Nanobody design against an Amphi-Trp domain-containing protein

The target is an Amphi-Trp domain-containing protein from Arthrobacter.

Target sequence: MVRYSALEKASSKHPHDWGRAMASAMTKLAEAARIDGRDLEHDFFFGEELQLRIDEDNDGVMVNLTWAAPETGGAPEDSAA

Starting nanobody, numbered sequentially along the chain: QVQLVESGGGLVQAGGSLRLACIASGRTSNILIMAWFRQAPGKEREFVAAINWYDGDTYYGESVKGRFTISRDNAKNTVYLQMNRLKPEDTAVYFCAAATFTRDGTFDARRFQFWGQGTQVTVSS

The predicted pose of the binder on its target:
């Protein structure tokens, strides 16, 4: 398992106001994974389970999104000898 | 949107100590991890130490383990690097870095979005 995490602040404690922070955190998770050579272009996180943690932070919340991704065999996205 | 300013660099004799500080300002609430890197002339930037901003877990490069200590003061948005038993090979420009995402077990420079301008540490024999 390879674990990626991303953090975003939302300036409101009302859940309907967290959408932008959630989207930004997911984009950061994708960037973290792309550095490892994972291809998320078409599938993004479709069918993946992400762990969401919400903590209070002043007048808003901290959105911490974590993805426990499967190992890719120690090579770039397409196993190479 | 995040500014990092290092301080505490200087000239010190081998065996001496220095304490570096890095003050973060701007949109700092999104910082998940802060780190120190160093770069000697003609060499690539080398990971020195990192601290997770949330849980306080610390990580060290093999060459500094046991001699350097990273710590934080969240109230001041400041990270410190205490460098003890300094050696001439510790001579480098030390950079503070911050990231809003992480990958377990990896502290390469590509994963850090925000960087300070660096502070020179020179260890004379």
């Amino acid at each position: 398992m390879v674990r990626y995490s991303a953090l975003e602040k939302a300036s409101s404690k009302h859940p309907h106001d967290w959408g932008r922070a959630m989207a930004s955190a997911m984009t950061k998770l994708a960037e973290a994974a792309r550095i490892d050579g994972r291809d998320l272009e078409h599938d993004f996180f479709f069918g993946e389970e992400l762990q969401l943690r919400i903590d209070e932070d002043n007048d808003g919340v901290m959105v911490n999104l974590t993805w426990a991704a499967p190992e890719t065999g120690g090579a770039p996205e397409d196993s190479a000898a | 949107q995040v500014q990092l300013v290092e301080s505490g660099g200087g000239l010190v004799q081998a065996g001496g100590s220095l304490r570096l500080a890095c003050i973060a300002s701007g949109r700092t609430s999104n910082i998940l991890i802060m780190a120190w890197f160093r770069q000697a002339p003609g060499k690539e930037r080398e990971f020195v130490a990192a601290i997770n901003w949330y849980d306080g877990d610390t990580y060290y490069g093999e060459s500094v383990k046991g001699r350097f200590t990273i710590s934080r003061d969240n109230a001041k948005n400041t990270v410190y690097l205490q460098m003890n038993r300094l050696k001439p090979e510790d001579t480098a420009v030390y950079f503070c870095a911050a990231a809003t995402f992480t990958r377990d077990g990896t502290f390469d420079a590509r994963r850090f979005q925000f960087w300070g301008q660096g502070t020179q540490v020179t260890v004379s024999s």

All structures and effects on binding described here are computed predictions, not measurements.

1. The first candidate has aspartate in place of Ser29, tyrosine in place of Phe101, glycine in place of Thr102 and glutamate in place of Asp104. In CDR1, Ser29 touches target Lys9. In CDR3, Phe101 lies against target Ala6 and the neighbouring helix, while residues 102 and 104 form backbone hydrogen bonds with a target strand. The modelled interface improves, and all four replacements are kept. Tyr101 occupies much the same site, and Glu104 adds a salt bridge to target Arg3. Its longer reach may help, though no replacement is tested alone.

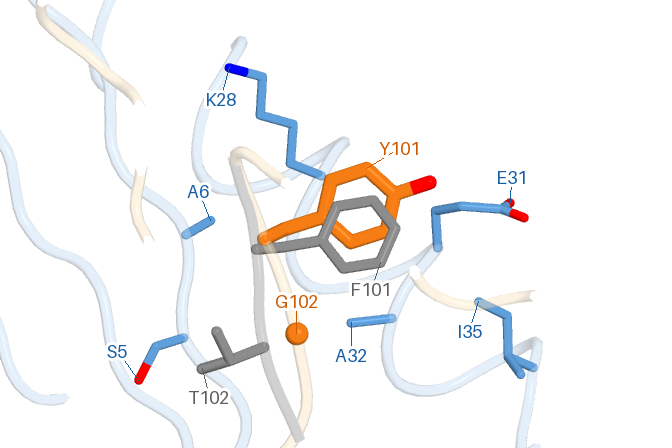
Tyrosine in place of Phe101 and glycine in place of Thr102 (old side chains gray, new orange), with target Ser5, Lys28 and Glu31 (blue). Throughout, dashed lines are the polar contacts of just the one model drawn; the text goes by what most predictions agree on, which may be fewer bonds.

2. Next come isoleucine in place of Arg27, glycine in place of both Asp29 and Asn30, and isoleucine in place of Tyr101. The old residues contact the target's Glu8, Lys9, Leu7 and helix, respectively. The result is a predicted loss against the best design so far. The salt bridge to target Glu8 disappears, the glycines make little contact, and Ile101 misses target Ala6 and Glu31. Thinner packing is a likely cause.

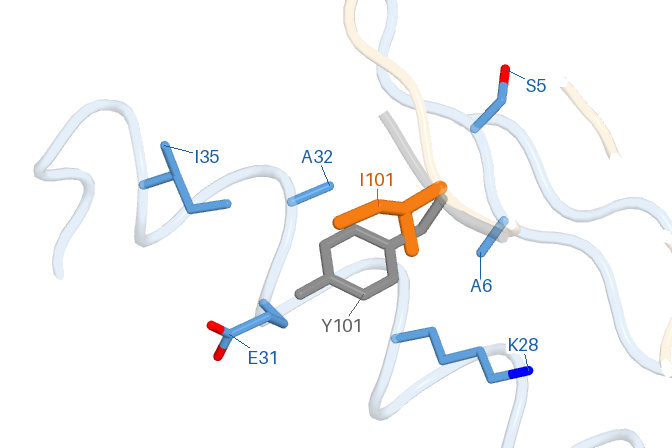
Isoleucine in place of Tyr101, with target Ala6, Lys28 and Ala32.

3. This candidate carries glycine in place of Asp29, threonine in place of Tyr54, arginine in place of Tyr101 and asparagine in place of Arg111. Tyr54, in CDR2, hydrogen-bonds to target Arg53 and Asp55; Arg111 forms a salt bridge with target Asp36. The modelled interface deteriorates. Those polar links vanish, and a new bridge from Arg101 to target Glu31 apparently cannot compensate.

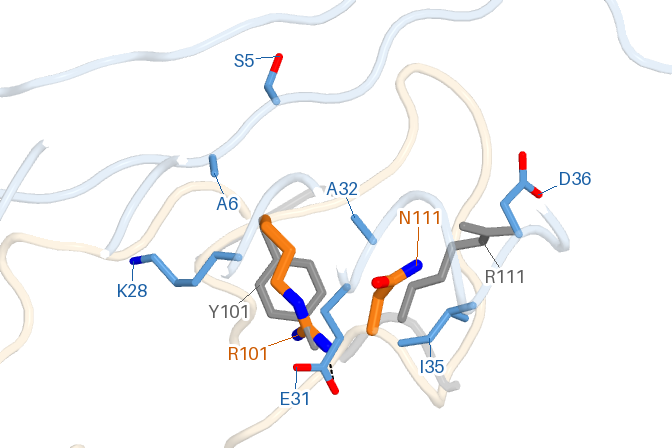
Arginine in place of Tyr101 and asparagine in place of Arg111, with target Glu31 and Asp36.

4. Tyrosine goes in place of Arg27, serine in place of Leu32, leucine in place of Tyr101 and aspartate in place of Glu104. Leu32 rests on target Ser5 and Leu7, while Arg27 and Glu104 pair with charges on that strand. A large predicted loss follows. The binder cannot be placed reliably, so contacts offer no explanation.

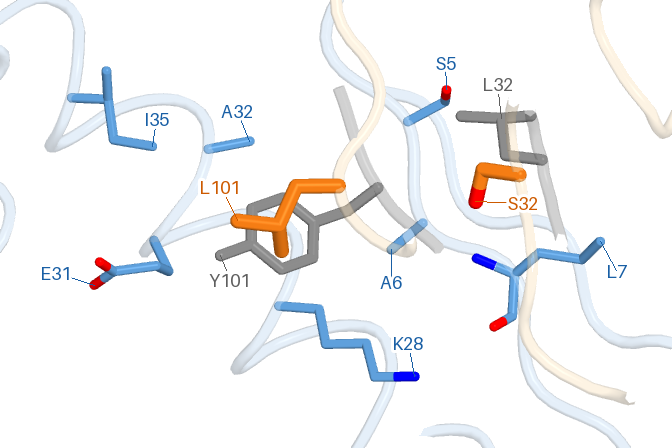
Leucine in place of Tyr101 and serine in place of Leu32, with target Leu7 and Lys28.

5. Consider serine in place of both Arg27 and Tyr54, leucine in place of Thr100 and lysine in place of Arg111. Thr100 hydrogen-bonds to the target's Lys28 and Leu7 backbone, and the others also make polar contacts. The modelled interface deteriorates sharply. No dependable pose emerges, perhaps because several anchors change together.

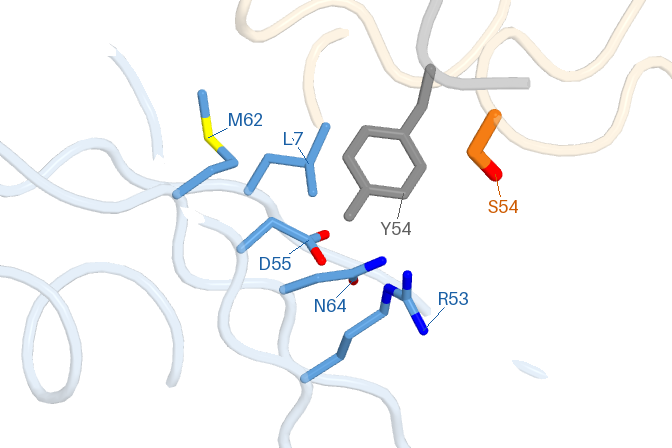
Serine in place of Tyr54, with target Leu7, Arg53 and Asp55.

6. CDR3 receives tyrosine in place of Thr100, glutamine in place of Glu104, isoleucine in place of Arg110 and histidine in place of Arg111. Glu104 and Arg111 pair with target Arg3 and Asp36; Arg110 only grazes target Ile35. This gives a predicted loss. Backbone pairing survives, and Ile110 and His111 both meet target Ile35, but salt bridges to target Arg3, Glu8 and Asp36 are lost. Packing seems a poor substitute for them.

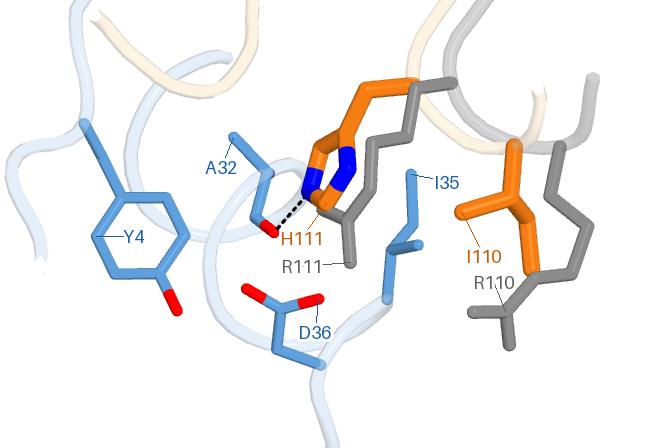
Histidine in place of Arg111 and isoleucine in place of Arg110, with target Ile35 and Asp36.

7. Here the binder has tyrosine in place of Asn30, glycine in place of Thr100, alanine in place of Gly102 and phenylalanine in place of Arg111. Asn30 touches the target strand to which Thr100 and Gly102 bond, and Arg111 meets the helix. The modelled interface deteriorates. Tyr30 reaches target Lys28, but position 100 loses its backbone bond and position 111 its salt bridge. A flexible glycine at 100 may loosen the strand pairing.

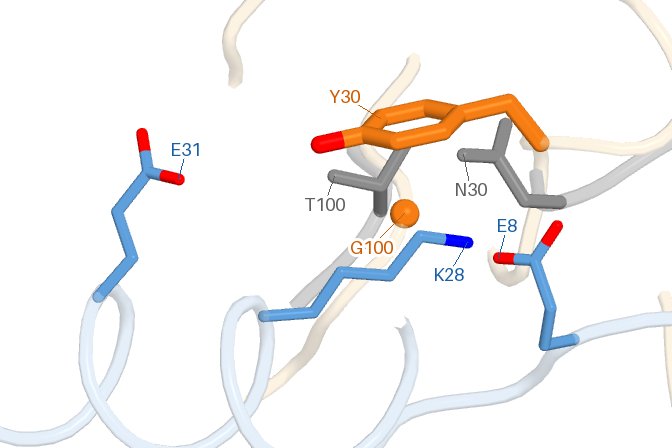
Tyrosine in place of Asn30 and glycine in place of Thr100, with target Glu8 and Lys28, the old binder overlaid on the new pose.

8. The replacements are histidine in place of Leu32, glutamate in place of Tyr54, tyrosine in place of Arg103 and leucine in place of Arg110. Leu32 and Tyr54 share target Leu7; Arg103 lies along target Val2 and Tyr4 and pairs with target Asp36. The predicted loss is large. The pose is uncertain, so disrupted packing and charge pairing are only possible causes.

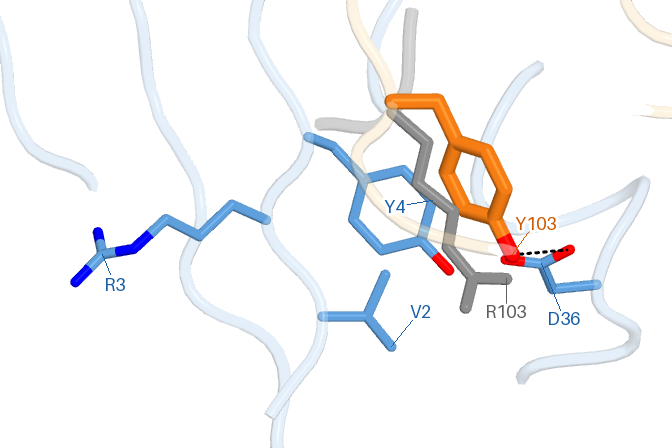
Tyrosine in place of Arg103, with target Val2, Tyr4 and Asp36.

9. Now take alanine in place of Asp29, phenylalanine in place of Tyr101, lysine in place of Arg110 and glutamine in place of Arg111. Asp29 touches target Lys9, and the others face the helix. The modelled interface deteriorates markedly. Phe101 preserves the ring's contacts, but neutral Gln111 cannot form the bridge to target Asp36, a plausible cause. Links to target Glu8 and Arg53 also disappear.

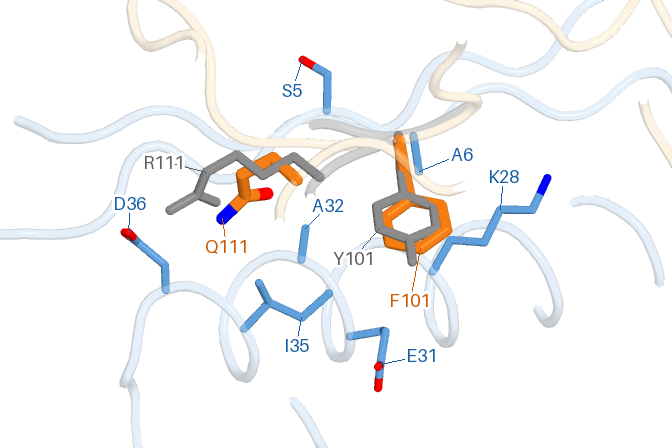
Phenylalanine in place of Tyr101 and glutamine in place of Arg111, with target Ala32 and Asp36.

10. This candidate combines serine in place of Arg27, phenylalanine in place of Tyr101, tyrosine in place of Arg103 and glutamine in place of Arg111. The arginines pair with target Glu8 or Asp36. There is a large predicted loss. No trustworthy arrangement is found, possibly because these acidic residues lose their positive partners.

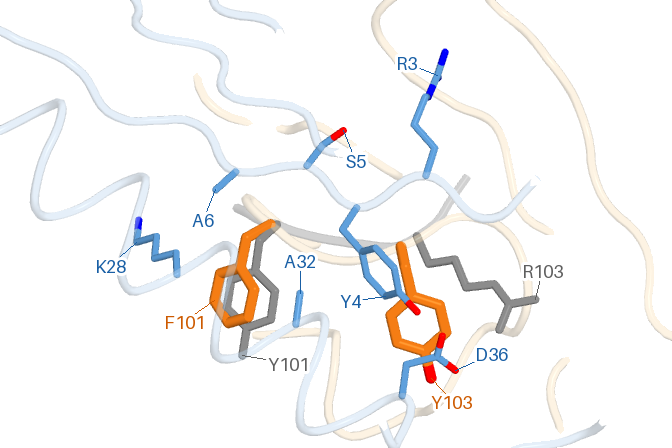
Phenylalanine in place of Tyr101 and tyrosine in place of Arg103, with target Tyr4, Lys28 and Asp36.

11. Arginine goes in place of Asn30, aspartate in place of Tyr101, glutamate in place of Gly102 and tryptophan in place of Arg111. Asn30 and Gly102 contact the target strand, Tyr101 and Arg111 the helix. The modelled interface deteriorates severely, leaving the pose unresolved. Aspartate may be ill suited to a site where a ring covered target Ala6 and Ala32.

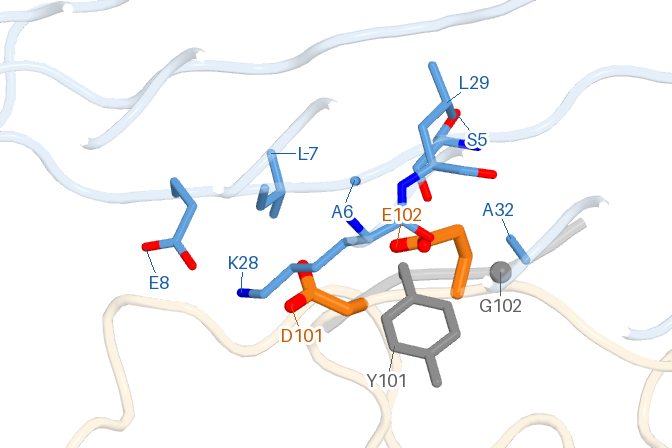
Aspartate in place of Tyr101 and glutamate in place of Gly102, overlaid on the earlier design's pose, with target Ser5, Ala6 and Lys28.

12. Next are alanine in place of Asp29, phenylalanine in place of Tyr101, isoleucine in place of Gly102 and glutamate in place of Arg111. Gly102 bonds to the backbone of target Ser5, and Arg111 pairs with target Asp36. The outcome is a large predicted loss. Glu111 might repel that aspartate, but there is no reliable structure to check.

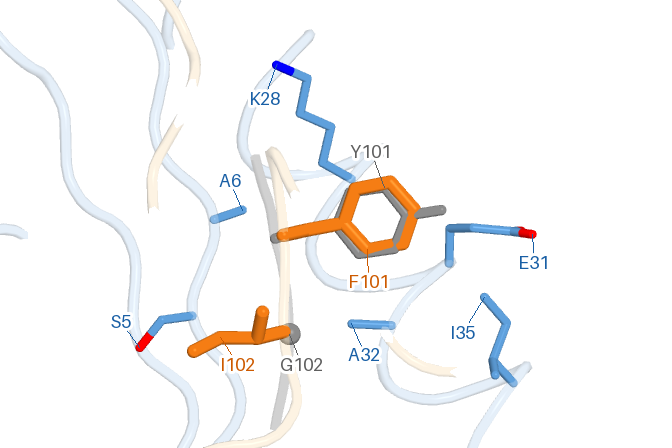
Phenylalanine in place of Tyr101 and isoleucine in place of Gly102, with target Ser5 and Ala32.

13. The binder receives serine in place of Asn30, asparagine in place of Asp57, valine in place of Thr106 and lysine in place of Arg110. Asn30 touches target Leu7, Arg110 brushes target Ile35, and the others make no consistent contact. A predicted gain makes this the best design so far. Ser30 hydrogen-bonds to the backbone of target Lys9, and Lys110 settles against target Ile35. However, Arg27's salt bridge and Thr100's bond to target Lys28 lapse, so the contacts do not clearly explain the gain.

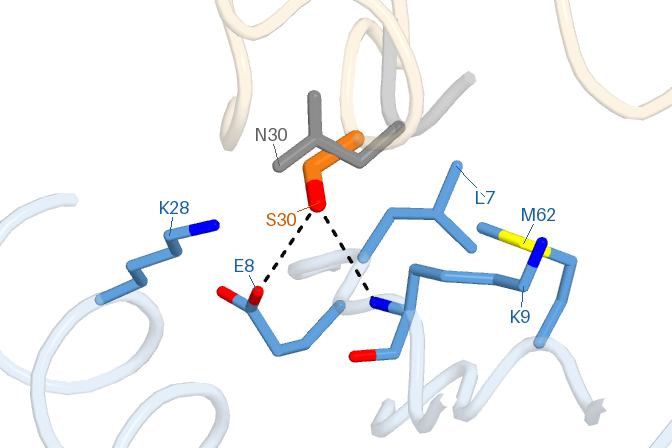
Serine in place of Asn30, with target Leu7 and Lys9.

14. Consider tyrosine in place of Arg27, phenylalanine in place of Tyr101, alanine in place of Gly102 and proline in place of Arg111. Arg27 now scarcely reaches target Glu8, while Arg111 still pairs with target Asp36. The modelled interface deteriorates greatly. Phe101 and Ala102 maintain their predecessors' contacts, which points toward Pro111: it forfeits the salt bridge and may constrain the loop.

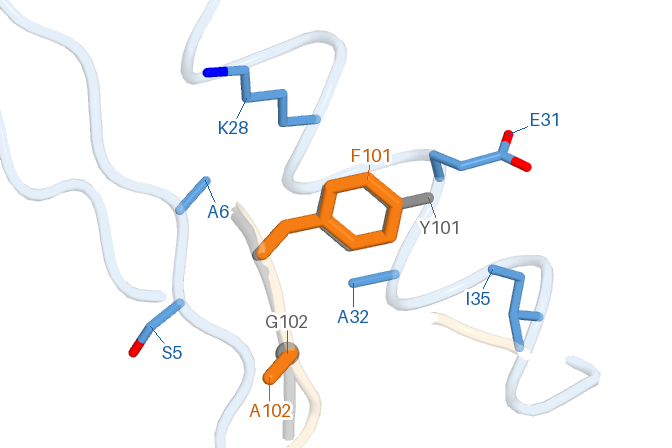
Phenylalanine in place of Tyr101 and alanine in place of Gly102, with target Ser5 and Ile35.

15. This candidate has lysine in place of Arg27, phenylalanine in place of Leu32, valine in place of Arg103 and glycine in place of Arg111. Leu32 covers the target strand, and both CDR3 arginines bridge to target Asp36. A large predicted loss results. The binder finds no convincing position, perhaps because neither valine nor glycine can complement that charge.

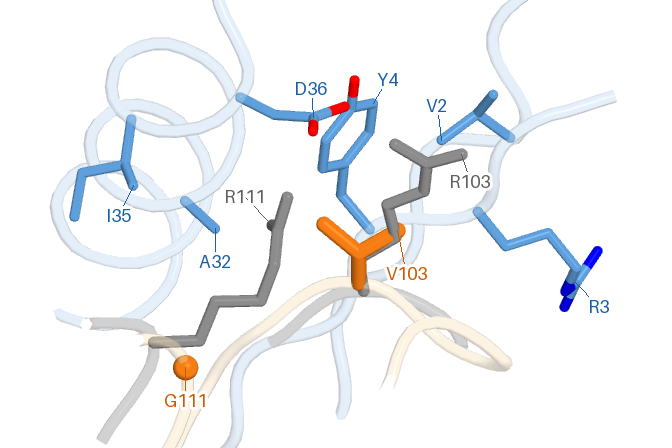
Valine in place of Arg103 and glycine in place of Arg111, with target Tyr4 and Asp36.

16. Now come alanine in place of Asp29, threonine in place of Met34, and leucine in place of both Trp53 and Thr58. Only Asp29 steadily touches the target, at Lys9. The modelled interface improves, and these replacements carry forward. Ala29 keeps that contact and the others gain none, so the contacts leave the improvement unexplained. Ala29 also appeared in candidates 9 and 12, suggesting that their losses arose elsewhere.

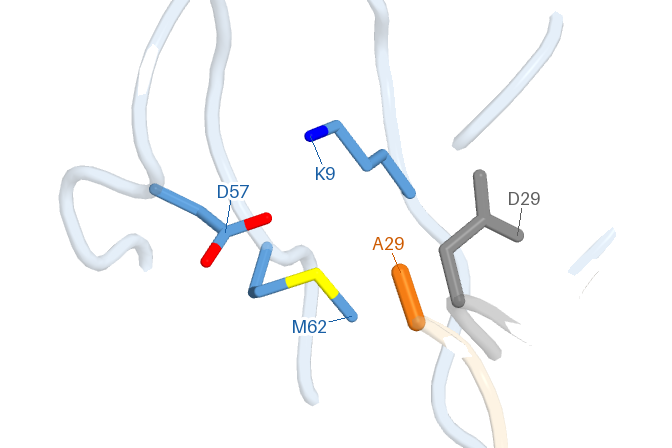
Alanine in place of Asp29, with target Lys9 and Met62.

17. Valine goes in place of Leu32, phenylalanine in place of Tyr101, arginine in place of Gly102 and serine in place of Arg111. Leu32 and Gly102 contact target Ser5, while Tyr101 and Arg111 meet the helix. The predicted loss is large. With no settled pose, crowding at 102 and lost charge at 111 remain conjectures.

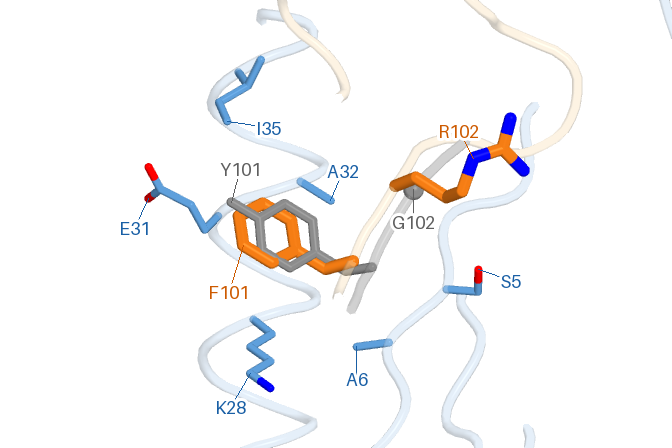
Phenylalanine in place of Tyr101 and arginine in place of Gly102, with target Ser5 and Ala32.

The best design overall is candidate 16, which also carries replacements from candidates 1 and 13. It shows a large predicted gain over the start, and its interface is modelled with confidence.

Final sequence: QVQLVESGGGLVQAGGSLRLACIASGRTASILITAWFRQAPGKEREFVAAINLYDGNLYYGESVKGRFTISRDNAKNTVYLQMNRLKPEDTAVYFCAAATYGREGVFDAKRFQFWGQGTQVTVSS

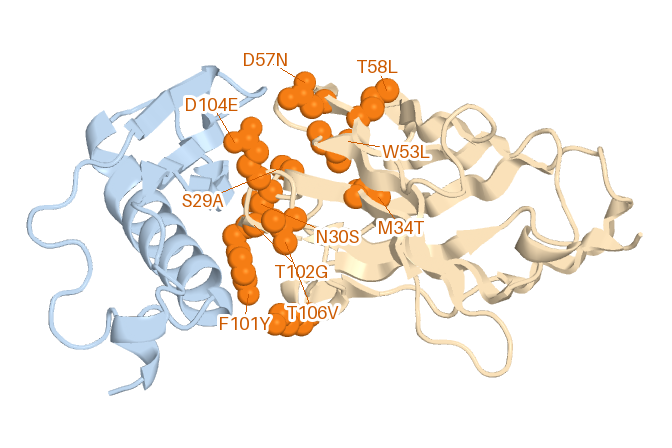
The final complex, with the target pale blue, the binder pale orange and side chains that differ from the start as orange spheres.

The predictions favor a binder that engages both the target's strand and its helix. Binder positions 100, 102 and 104 pair through their backbones with target Leu7, Ser5 and Arg3. Threonine, glycine and glutamate are favored there, the last adding a salt bridge. Position 101 suits an aromatic ring against the helix, with tyrosine in every improved design. Arginines at 103 and 111 combine packing with charge pairing to target Asp36. Leu32 and Tyr54 cover target Leu7, and Tyr54 also hydrogen-bonds to target Arg53 and Asp55. At the edges, Arg27 pairs intermittently with target Glu8, small residues suit 29 and 30, and lysine fits 110.

The predictions disfavor replacing Arg103, Arg111, Leu32 or Tyr54, removing the ring at 101, or putting a bulky residue at 102. Every candidate doing so shows a predicted loss, although the replacements always come in groups, so each individual preference remains an inference.